Biochemist: A phenylalanine in a loop between helices marks this site on the target, a DUF86 domain-containing protein from Betaproteobacteria.

The target sequence is MSNAKRCMHERPPILYLQDILEAGEAIQCYVADIDFDTFRSERLRQSAVIREFEIIGEAAGKLPQSLTSQFPDIAWREIKDFRNLLIHAYFGVDLLIVWNTIHDELPALLNAVRALLGKNDSREGSQN

The starting minibinder, 63 residues long, is MSPDERRRIVRQIALYVIMRRRRYGLSETEVRELAREIARRRGDLPDEVVDEVVDAVDEYFNR

The predicted pose of the binder on its target:
């Protein structure tokens, strides 16, 4: 009862990590085997990708620093800020930036998330 | 270009460049090259936007 309401802000970090992983893998599925010209021309696919980045950005922003500091090469705060850019695009979203982020940064984020999910209990070898 | 529009453009590019620099340890020269390449593909943004992106990235990593 009160536990659920009190814990909405302090949910176990594993749930946020799972949200990031599921949303990120969905993005990869949505853009599998297409090129930028196809992505640029398909508004439904663009909207689906943006919705998944909303989930990623919100979940990343809720991760405790004790986890995010283990992967300092991942731009955790900028991922949250990227979601805000996508939502408040007065001047339009730069689809090239979205496309580049999917292919150049998303895989590394998901690898870090997988490592955090798989070795929460191991405690070493994860400074990279 | 309005000040608000310029600021938003700089933020879009800077966030992406920050992600790349954090992952790959880009040099200051590589940061500038990346920012210029993006500006060219967006439609020839003025050189001052590129300089502002580079400054924003440098400030971020010097804090």
């Amino acid at each position: 009862m009160s536990n659920a309401k009190r814990c909405m802000h302090e949910r176990p970090p594993i749930l946020y990590l799972q949200d990031i992983l599921e949303a990120g893998e969905a993005i990869q599925c949505y853009v599998a085997d297409i090129d930028f010209d196809t992505f640029r021309s398909e508004r439904l696919r663009q909207s689906a990708v943006i919705r998944e980045f909303e989930i990623i950005g919100e979940a990343a922003g809720k991760l405790p620093q004790s986890l995010t500091s283990q992967f300092p090469d991942i731009a955790w705060r900028e991922i949250k800020d990227f979601r805000n850019l996508l939502i408040h695009a007065y001047f339009g979203v730069d689809l090239l930036i979205v496309w580049n982020t999917i292919h150049d940064e998303l895989p590394a984020l998901l690898n870090a998330v997988r490592a955090l999910l798989g070795k929460n209990d191991s405690r070493e070898g994860s400074q990279n | 270009m309005s000040p608000d529009e310029r600021r938003r453009i700089v933020r879009q590019i800077a966030l992406y460049v920050i992600m790349r620099r954090r992952r790959y340890g880009l040099s200051e020269t590589e940061v500038r090259e990346l920012a210029r390449e993006i500006a060219r593909r967006r439609g020839d943004l003025p050189d001052e936007v590129v300089d502002e992106v580079v400054d924003a990235v440098d400030e971020y990593f010097n804090r």

What kind of evidence do we have?

Structural biologist: Every structure and outcome here is a computed prediction, with no binding measurement behind it. Each round makes one or more swaps in the binder and compares the result with the reference, the best design so far.

Biochemist: Then what does p.Arg42Asp do, in the binder's second helix?

Structural biologist: The starting design has no reliable placement on the target, so Arg42 has no assignable partners. The modelled interface is essentially unchanged, and the start remains the reference. Asp42 lies near the target's Asp94, a pairing of negative charges unlikely to help.

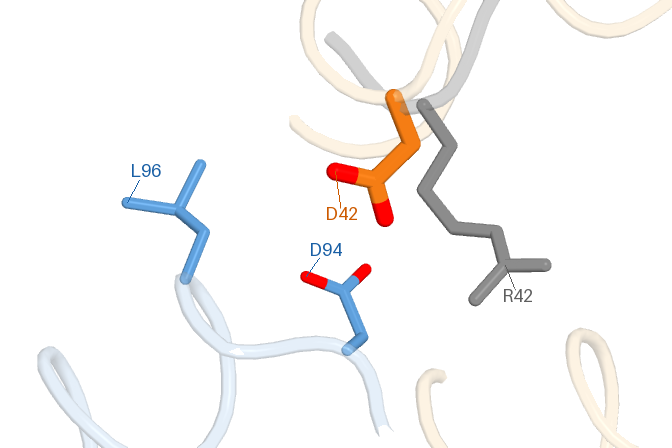
The p.Arg42Asp swap, with the old side chain gray, the new one orange, and target Asp94 and Leu96 blue. Only one of the repeated predictions is pictured each time, with dashes for its possible hydrogen bonds; some don't hold up in repeat predictions, and the text doesn't count them.

Biochemist: And p.Arg8Asn, in the first helix?

Structural biologist: Arg8 likewise has no dependable contacts. The modelled interface improves, making this the reference. Asn8 only grazes target Leu85, His88, Ala89 and Gly92, so the benefit may come from removing a long, charged side chain.

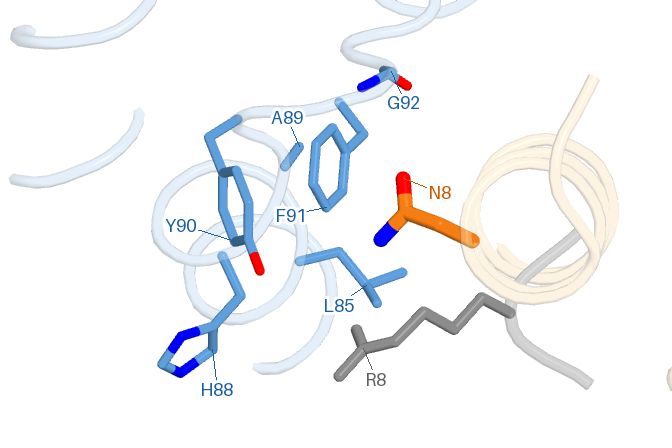
The p.Arg8Asn swap beside target Leu85 and His88 through Gly92.

Biochemist: What about p.Arg20His with p.Arg23Lys, farther along that helix?

Structural biologist: Both arginines form salt bridges with target Glu105 and hydrogen bonds to the backbone of Asp104, and Arg23 also meets target Ala108. The modelled interface deteriorates sharply. The binder loses its defined placement, perhaps because the replacements cannot reproduce that network, though neither swap can be blamed individually.

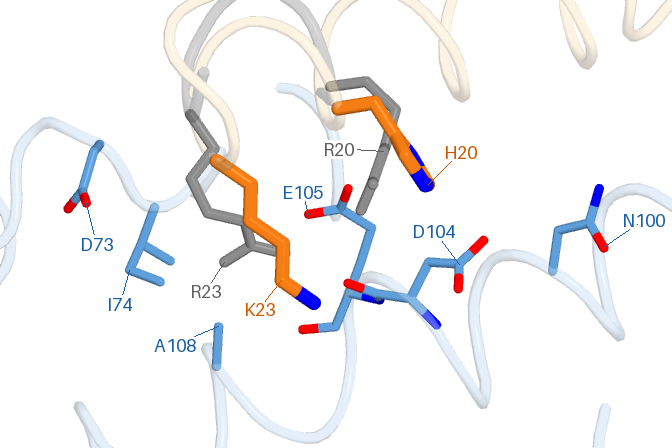
The p.Arg20His and p.Arg23Lys variant laid onto the earlier pose, near target Asp104, Glu105 and Ala108.

Biochemist: Suppose only position 20 changes, with p.Arg20Asn?

Structural biologist: That removes one arginine's links to target Asp104 and Glu105. Again the modelled interface deteriorates greatly, and no trustworthy pose emerges. Asparagine is short and neutral, so it probably lacks the reach and charge for this acidic patch.

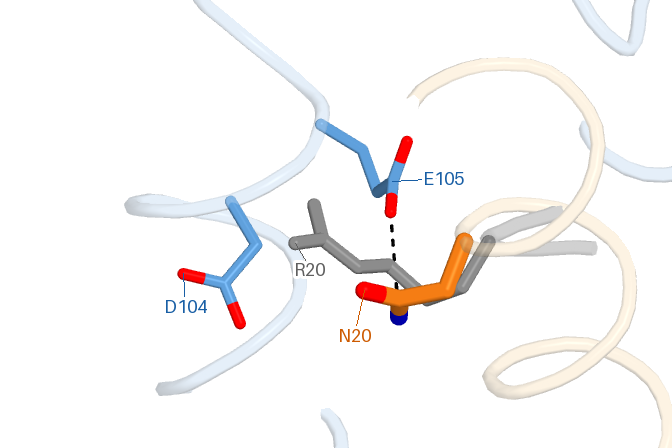
The p.Arg20Asn swap opposite target Asp104 and Glu105.

Biochemist: How does p.Asn8Tyr fare alongside p.Arg42Phe?

Structural biologist: In the reference, Asn8 skims the target around His88 and Ala89, while Arg42 makes a salt bridge with target Asp94. With both replaced, the modelled interface deteriorates and the placement becomes uncertain. Added bulk or the lost charge pair could be responsible; this round cannot separate them.

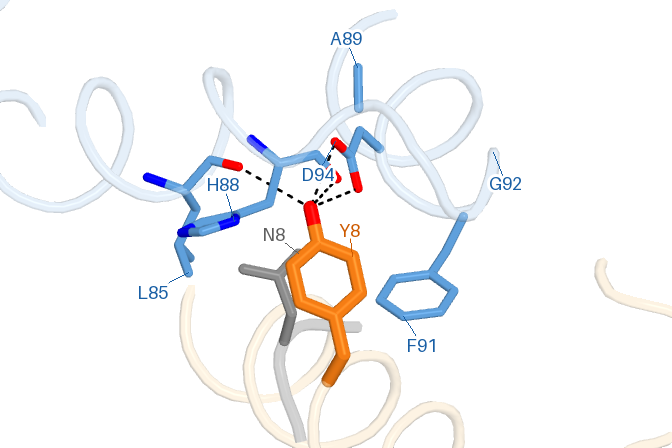
The p.Asn8Tyr swap near target Leu85, His88, Ala89 and Phe91.

Biochemist: What happens with p.Gln12Trp, in the first helix?

Structural biologist: Gln12 lies against target Leu85, Val93 and Asp94 and hydrogen-bonds to the backbone of Gly92 and Asp94. The modelled interface improves greatly, and this becomes the reference. Trp12 nestles among target Phe82, Leu85, Leu86, Val93, Asp94, Ile97 and Val98. Burying a broad ring in this mostly hydrophobic patch apparently outweighs losing those hydrogen bonds, along with the contacts of binder Ile13 and Ile38 with target Ile97.

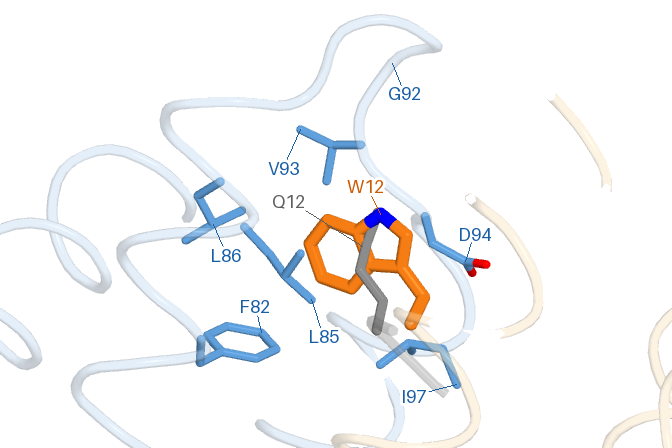
The p.Gln12Trp swap among target Phe82, Leu85, Leu86, Val93 and Ile97.

Biochemist: One helical turn along, what about p.Tyr16Gln?

Structural biologist: Tyr16 rests against target Ile97, Asn100 and Asp104, hydrogen-bonding to the last. The modelled interface deteriorates severely. Of those partners, Gln16 keeps only Ile97, and binder Arg20 trades its backbone bond to Asp104 for a salt bridge. Glutamine seems unable to cover the surface the ring covers.

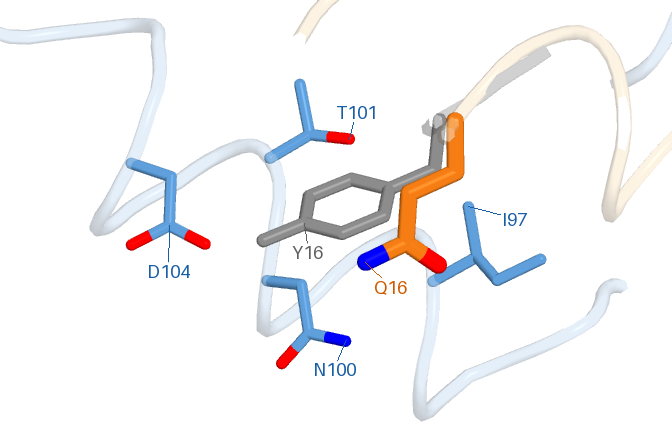
The p.Tyr16Gln swap with target Ile97, Asn100, Thr101 and Asp104.

Biochemist: And a positive charge there, p.Tyr16Lys?

Structural biologist: The same tyrosine contacts are at stake, and the modelled interface deteriorates by a wide margin. The binder can no longer be placed reliably. Lysine could in principle pair with target Asp104, but a flexible chain is presumably a poor substitute for a flat ring.

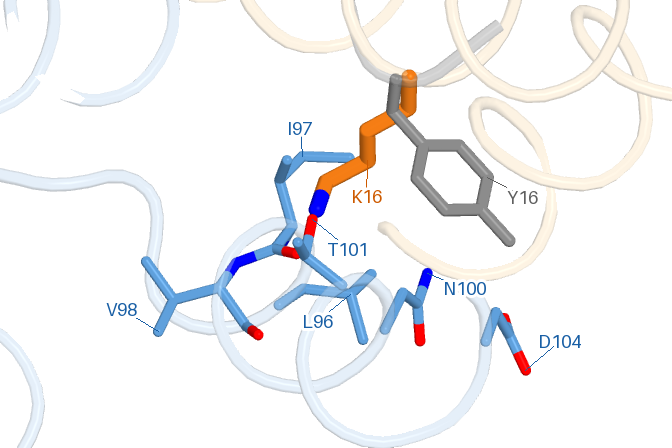
The p.Tyr16Lys variant laid onto the earlier pose, near target Ile97, Asn100 and Asp104.

Biochemist: What does p.Arg20Lys do?

Structural biologist: Arg20 holds both the backbone of target Asp104 and the side chain of Glu105. Here the modelled interface deteriorates. Lys20 retains the salt bridge but loses the backbone bond and the close packing, and binder Tyr16 no longer leans on Asp104. Charge alone looks insufficient; arginine's branched tip can probably serve both partners at once.

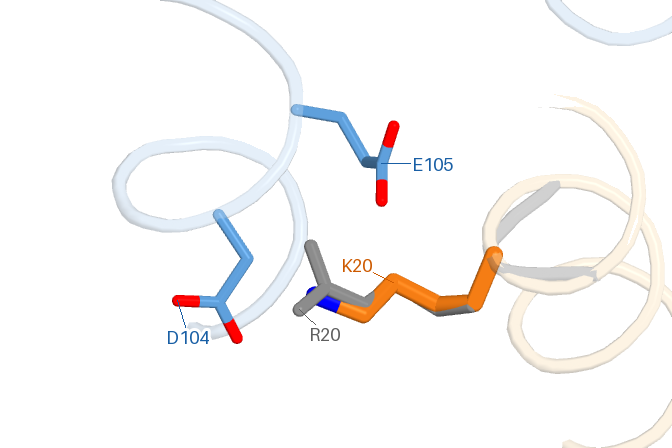
The p.Arg20Lys swap facing target Asp104 and Glu105.

Biochemist: How about p.Tyr16Phe?

Structural biologist: This removes the hydroxyl from a residue that hydrogen-bonds to target Asp104. The modelled interface holds about level, so the reference keeps tyrosine. Phe16 still covers target Ile97, Asn100 and Asp104 without that bond. Taken with glutamine and lysine, this suggests that the ring is what matters.

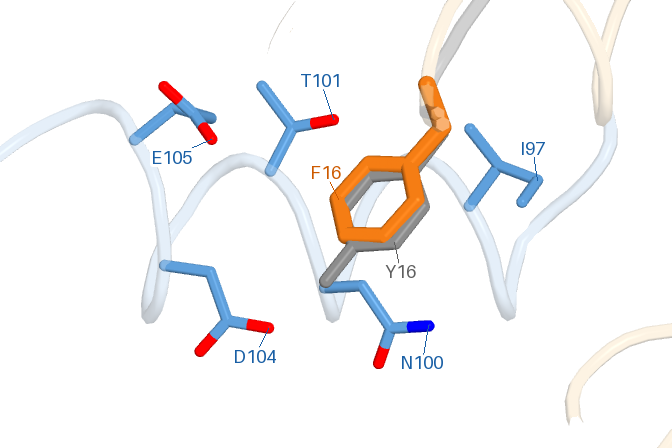
The p.Tyr16Phe swap beside target Ile97, Asn100 and Asp104.

Biochemist: And next door, p.Leu15Phe?

Structural biologist: Leu15 sits against target Glu78, Asp81, Phe82 and Leu85. The modelled interface deteriorates, so leucine stays. Phe15 has the same partners, and binder Met19 even gains target Thr101, so the contacts don't explain the result.

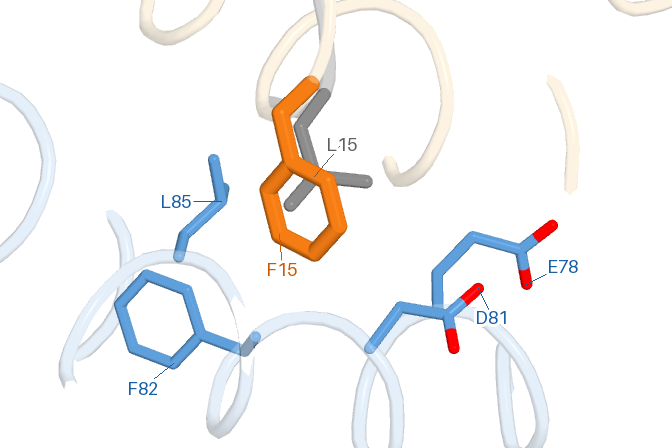
The p.Leu15Phe swap amid target Glu78, Asp81, Phe82 and Leu85.

Biochemist: Back in the second helix, what comes of p.Arg41Gln?

Structural biologist: Arg41 leans on target Leu96. With this swap the modelled interface improves, and glutamine enters the reference. Gln41 makes only glancing contact with target Leu96 and Asn100. Shedding a large, charged group beside a hydrophobic residue may be the advantage.

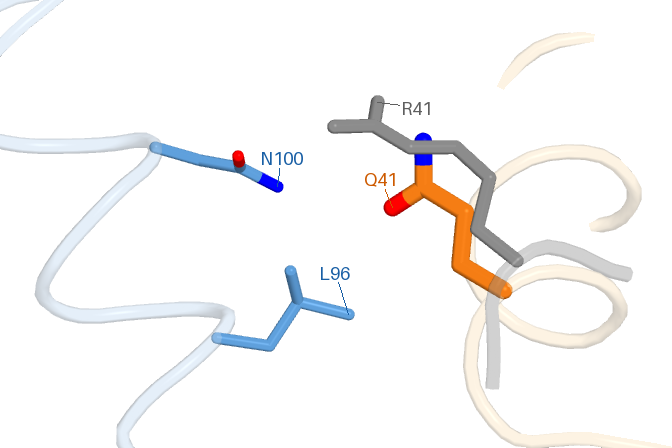
The p.Arg41Gln swap near target Leu96 and Asn100.

Biochemist: What about p.Arg42Phe on its own?

Structural biologist: Arg42 pairs with target Asp94 and touches Leu96. The modelled interface deteriorates steeply. Phe42 reaches target Leu96 and Ile97 but offers the aspartate nothing, suggesting that hydrophobic contact cannot replace a polar partner here.

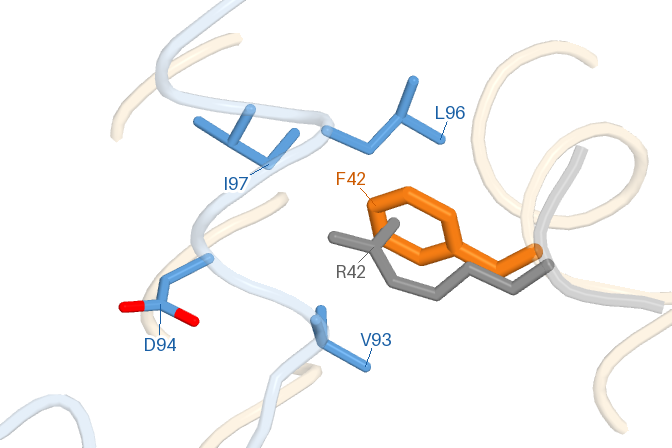
The p.Arg42Phe swap with target Val93, Asp94, Leu96 and Ile97.

Biochemist: And p.Ile38Val together with p.Arg42His, both in that helix?

Structural biologist: Ile38 just brushes target Leu96, Ile97 and Asn100, and Arg42 has its salt bridge to Asp94. The modelled interface improves, and both swaps join the reference. His42 hydrogen-bonds to target Asp94 while fitting against Leu96 and Ile97, and Val38 only skims Ile97.

Elsewhere, binder Asn8 gains a bond to the backbone of target Gly92, Trp12 regains target Val98, and binder Glu5 loses target Phe91. Histidine plausibly suits this mixed polar and hydrophobic surface, but the credit belongs to the pair.

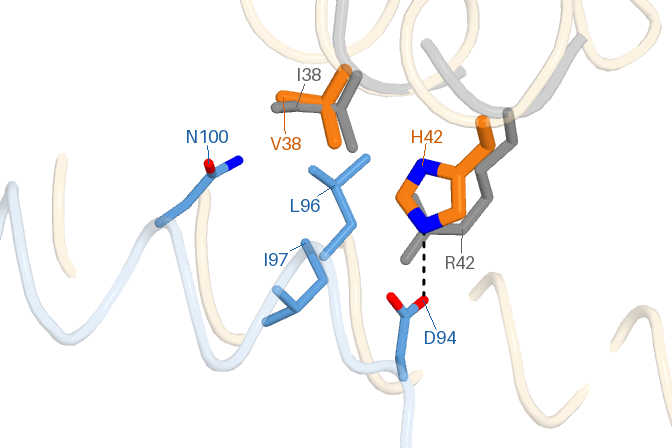
The p.Ile38Val and p.Arg42His swaps beside target Asp94, Leu96, Ile97 and Asn100.

Biochemist: Near the binder's amino terminus, what does p.Asp4Thr do?

Structural biologist: Asp4 touches Phe91, the target's loop phenylalanine. The modelled interface is much the same, and the reference stands. Thr4 meets the same ring, so that contact seems not to need a charge.

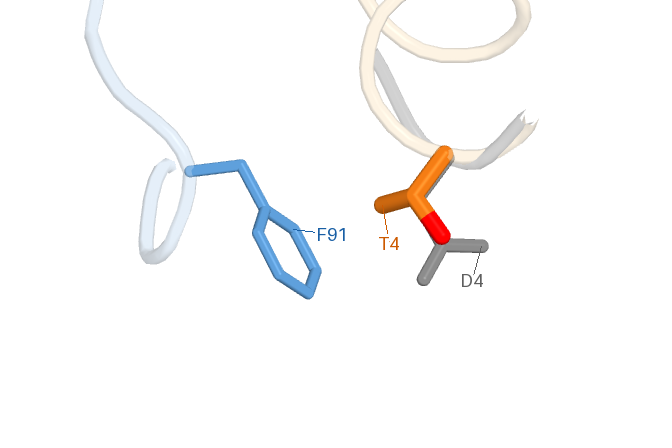
The p.Asp4Thr swap next to target Phe91.

Biochemist: How does p.Gln41Tyr turn out?

Structural biologist: In the current reference, Gln41 hydrogen-bonds to target Asn100. The modelled interface deteriorates dramatically. Tyr41 lies against target Leu96 and lacks that bond. As arginine also suggests, a large side chain may suit this spot less than a modest amide.

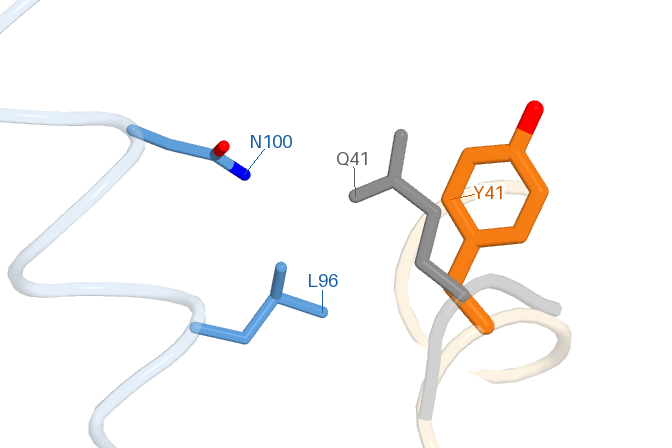
The p.Gln41Tyr swap alongside target Leu96 and Asn100.

Biochemist: What about p.Ile13Lys in the first helix, with p.Val38Ala in the second?

Structural biologist: Both old residues lightly touch target Ile97. The modelled interface deteriorates heavily. Lys13 forms a salt bridge with target Asp94 and meets Ile97, Ala38 has no consistent partner, and binder His42 loses its hold on Asp94 and Leu96. Lysine may displace the histidine, or the swaps may loosen the binder's own helix packing; neither swap is tested alone.

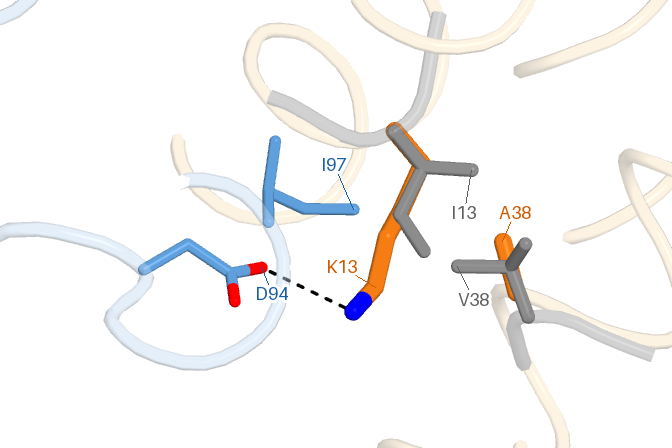
The p.Ile13Lys and p.Val38Ala swaps near target Asp94 and Ile97.

Biochemist: And p.His42Tyr?

Structural biologist: His42 bonds to target Asp94 and contacts Leu96 and Ile97. The modelled interface deteriorates, so histidine stays. Tyr42 keeps the hydrogen bond and Leu96 but misses Ile97, while binder Trp12 loses target Val98. The larger ring may fit less neatly, even though binder Tyr60 gains a bond to target Arg77.

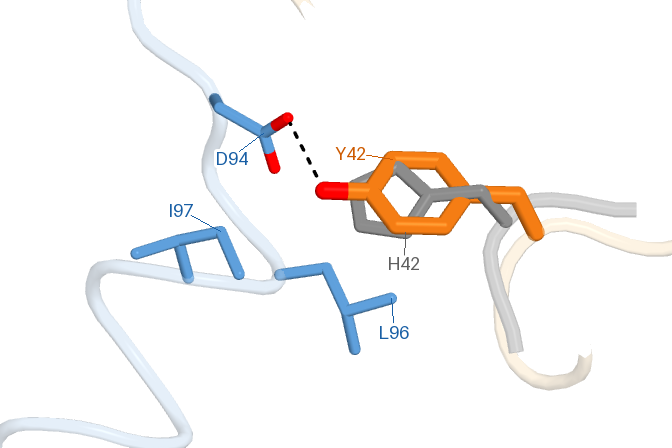
The p.His42Tyr swap with target Asp94, Leu96 and Ile97.

Biochemist: Which design comes out best overall?

Structural biologist: The one carrying p.Arg8Asn, p.Gln12Trp, p.Ile38Val, p.Arg41Gln and p.Arg42His. Its modelled interface improves greatly on the start and is predicted with confidence.

Its sequence is MSPDERRNIVRWIALYVIMRRRRYGLSETEVRELAREVARQHGDLPDEVVDEVVDAVDEYFNR

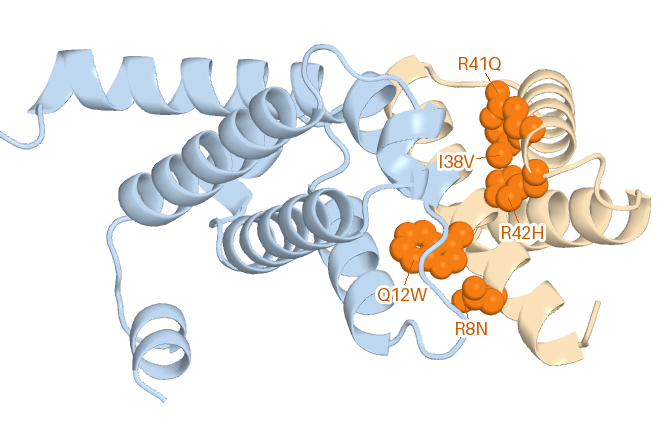
The whole final complex, with the target pale blue, the binder pale orange, and side chains that differ from the start as orange spheres.

Biochemist: So what does this target want from a binder?

Structural biologist: The predictions favor a first helix with a hydrophobic middle: tryptophan at 12 for the target patch around Phe82, Leu85 and Val93, leucine over phenylalanine at 15, and an aromatic ring at 16 across target Ile97 and Asn100. At one end, a small polar residue at 8 suits the target's loop. At the other, arginines at 20 and 23 engage target Asp104 and Glu105. Binder Arg22 and Tyr60 also bond to target Glu78, though no round tests them.

On the second helix, they favor glutamine at 41 for target Asn100, and histidine at 42 for target Asp94, accompanied by valine at 38. They disfavor replacing Arg20, even with lysine, removing the ring at 16, putting tyrosine at 41, putting phenylalanine or tyrosine at 42, and combining lysine at 13 with alanine at 38.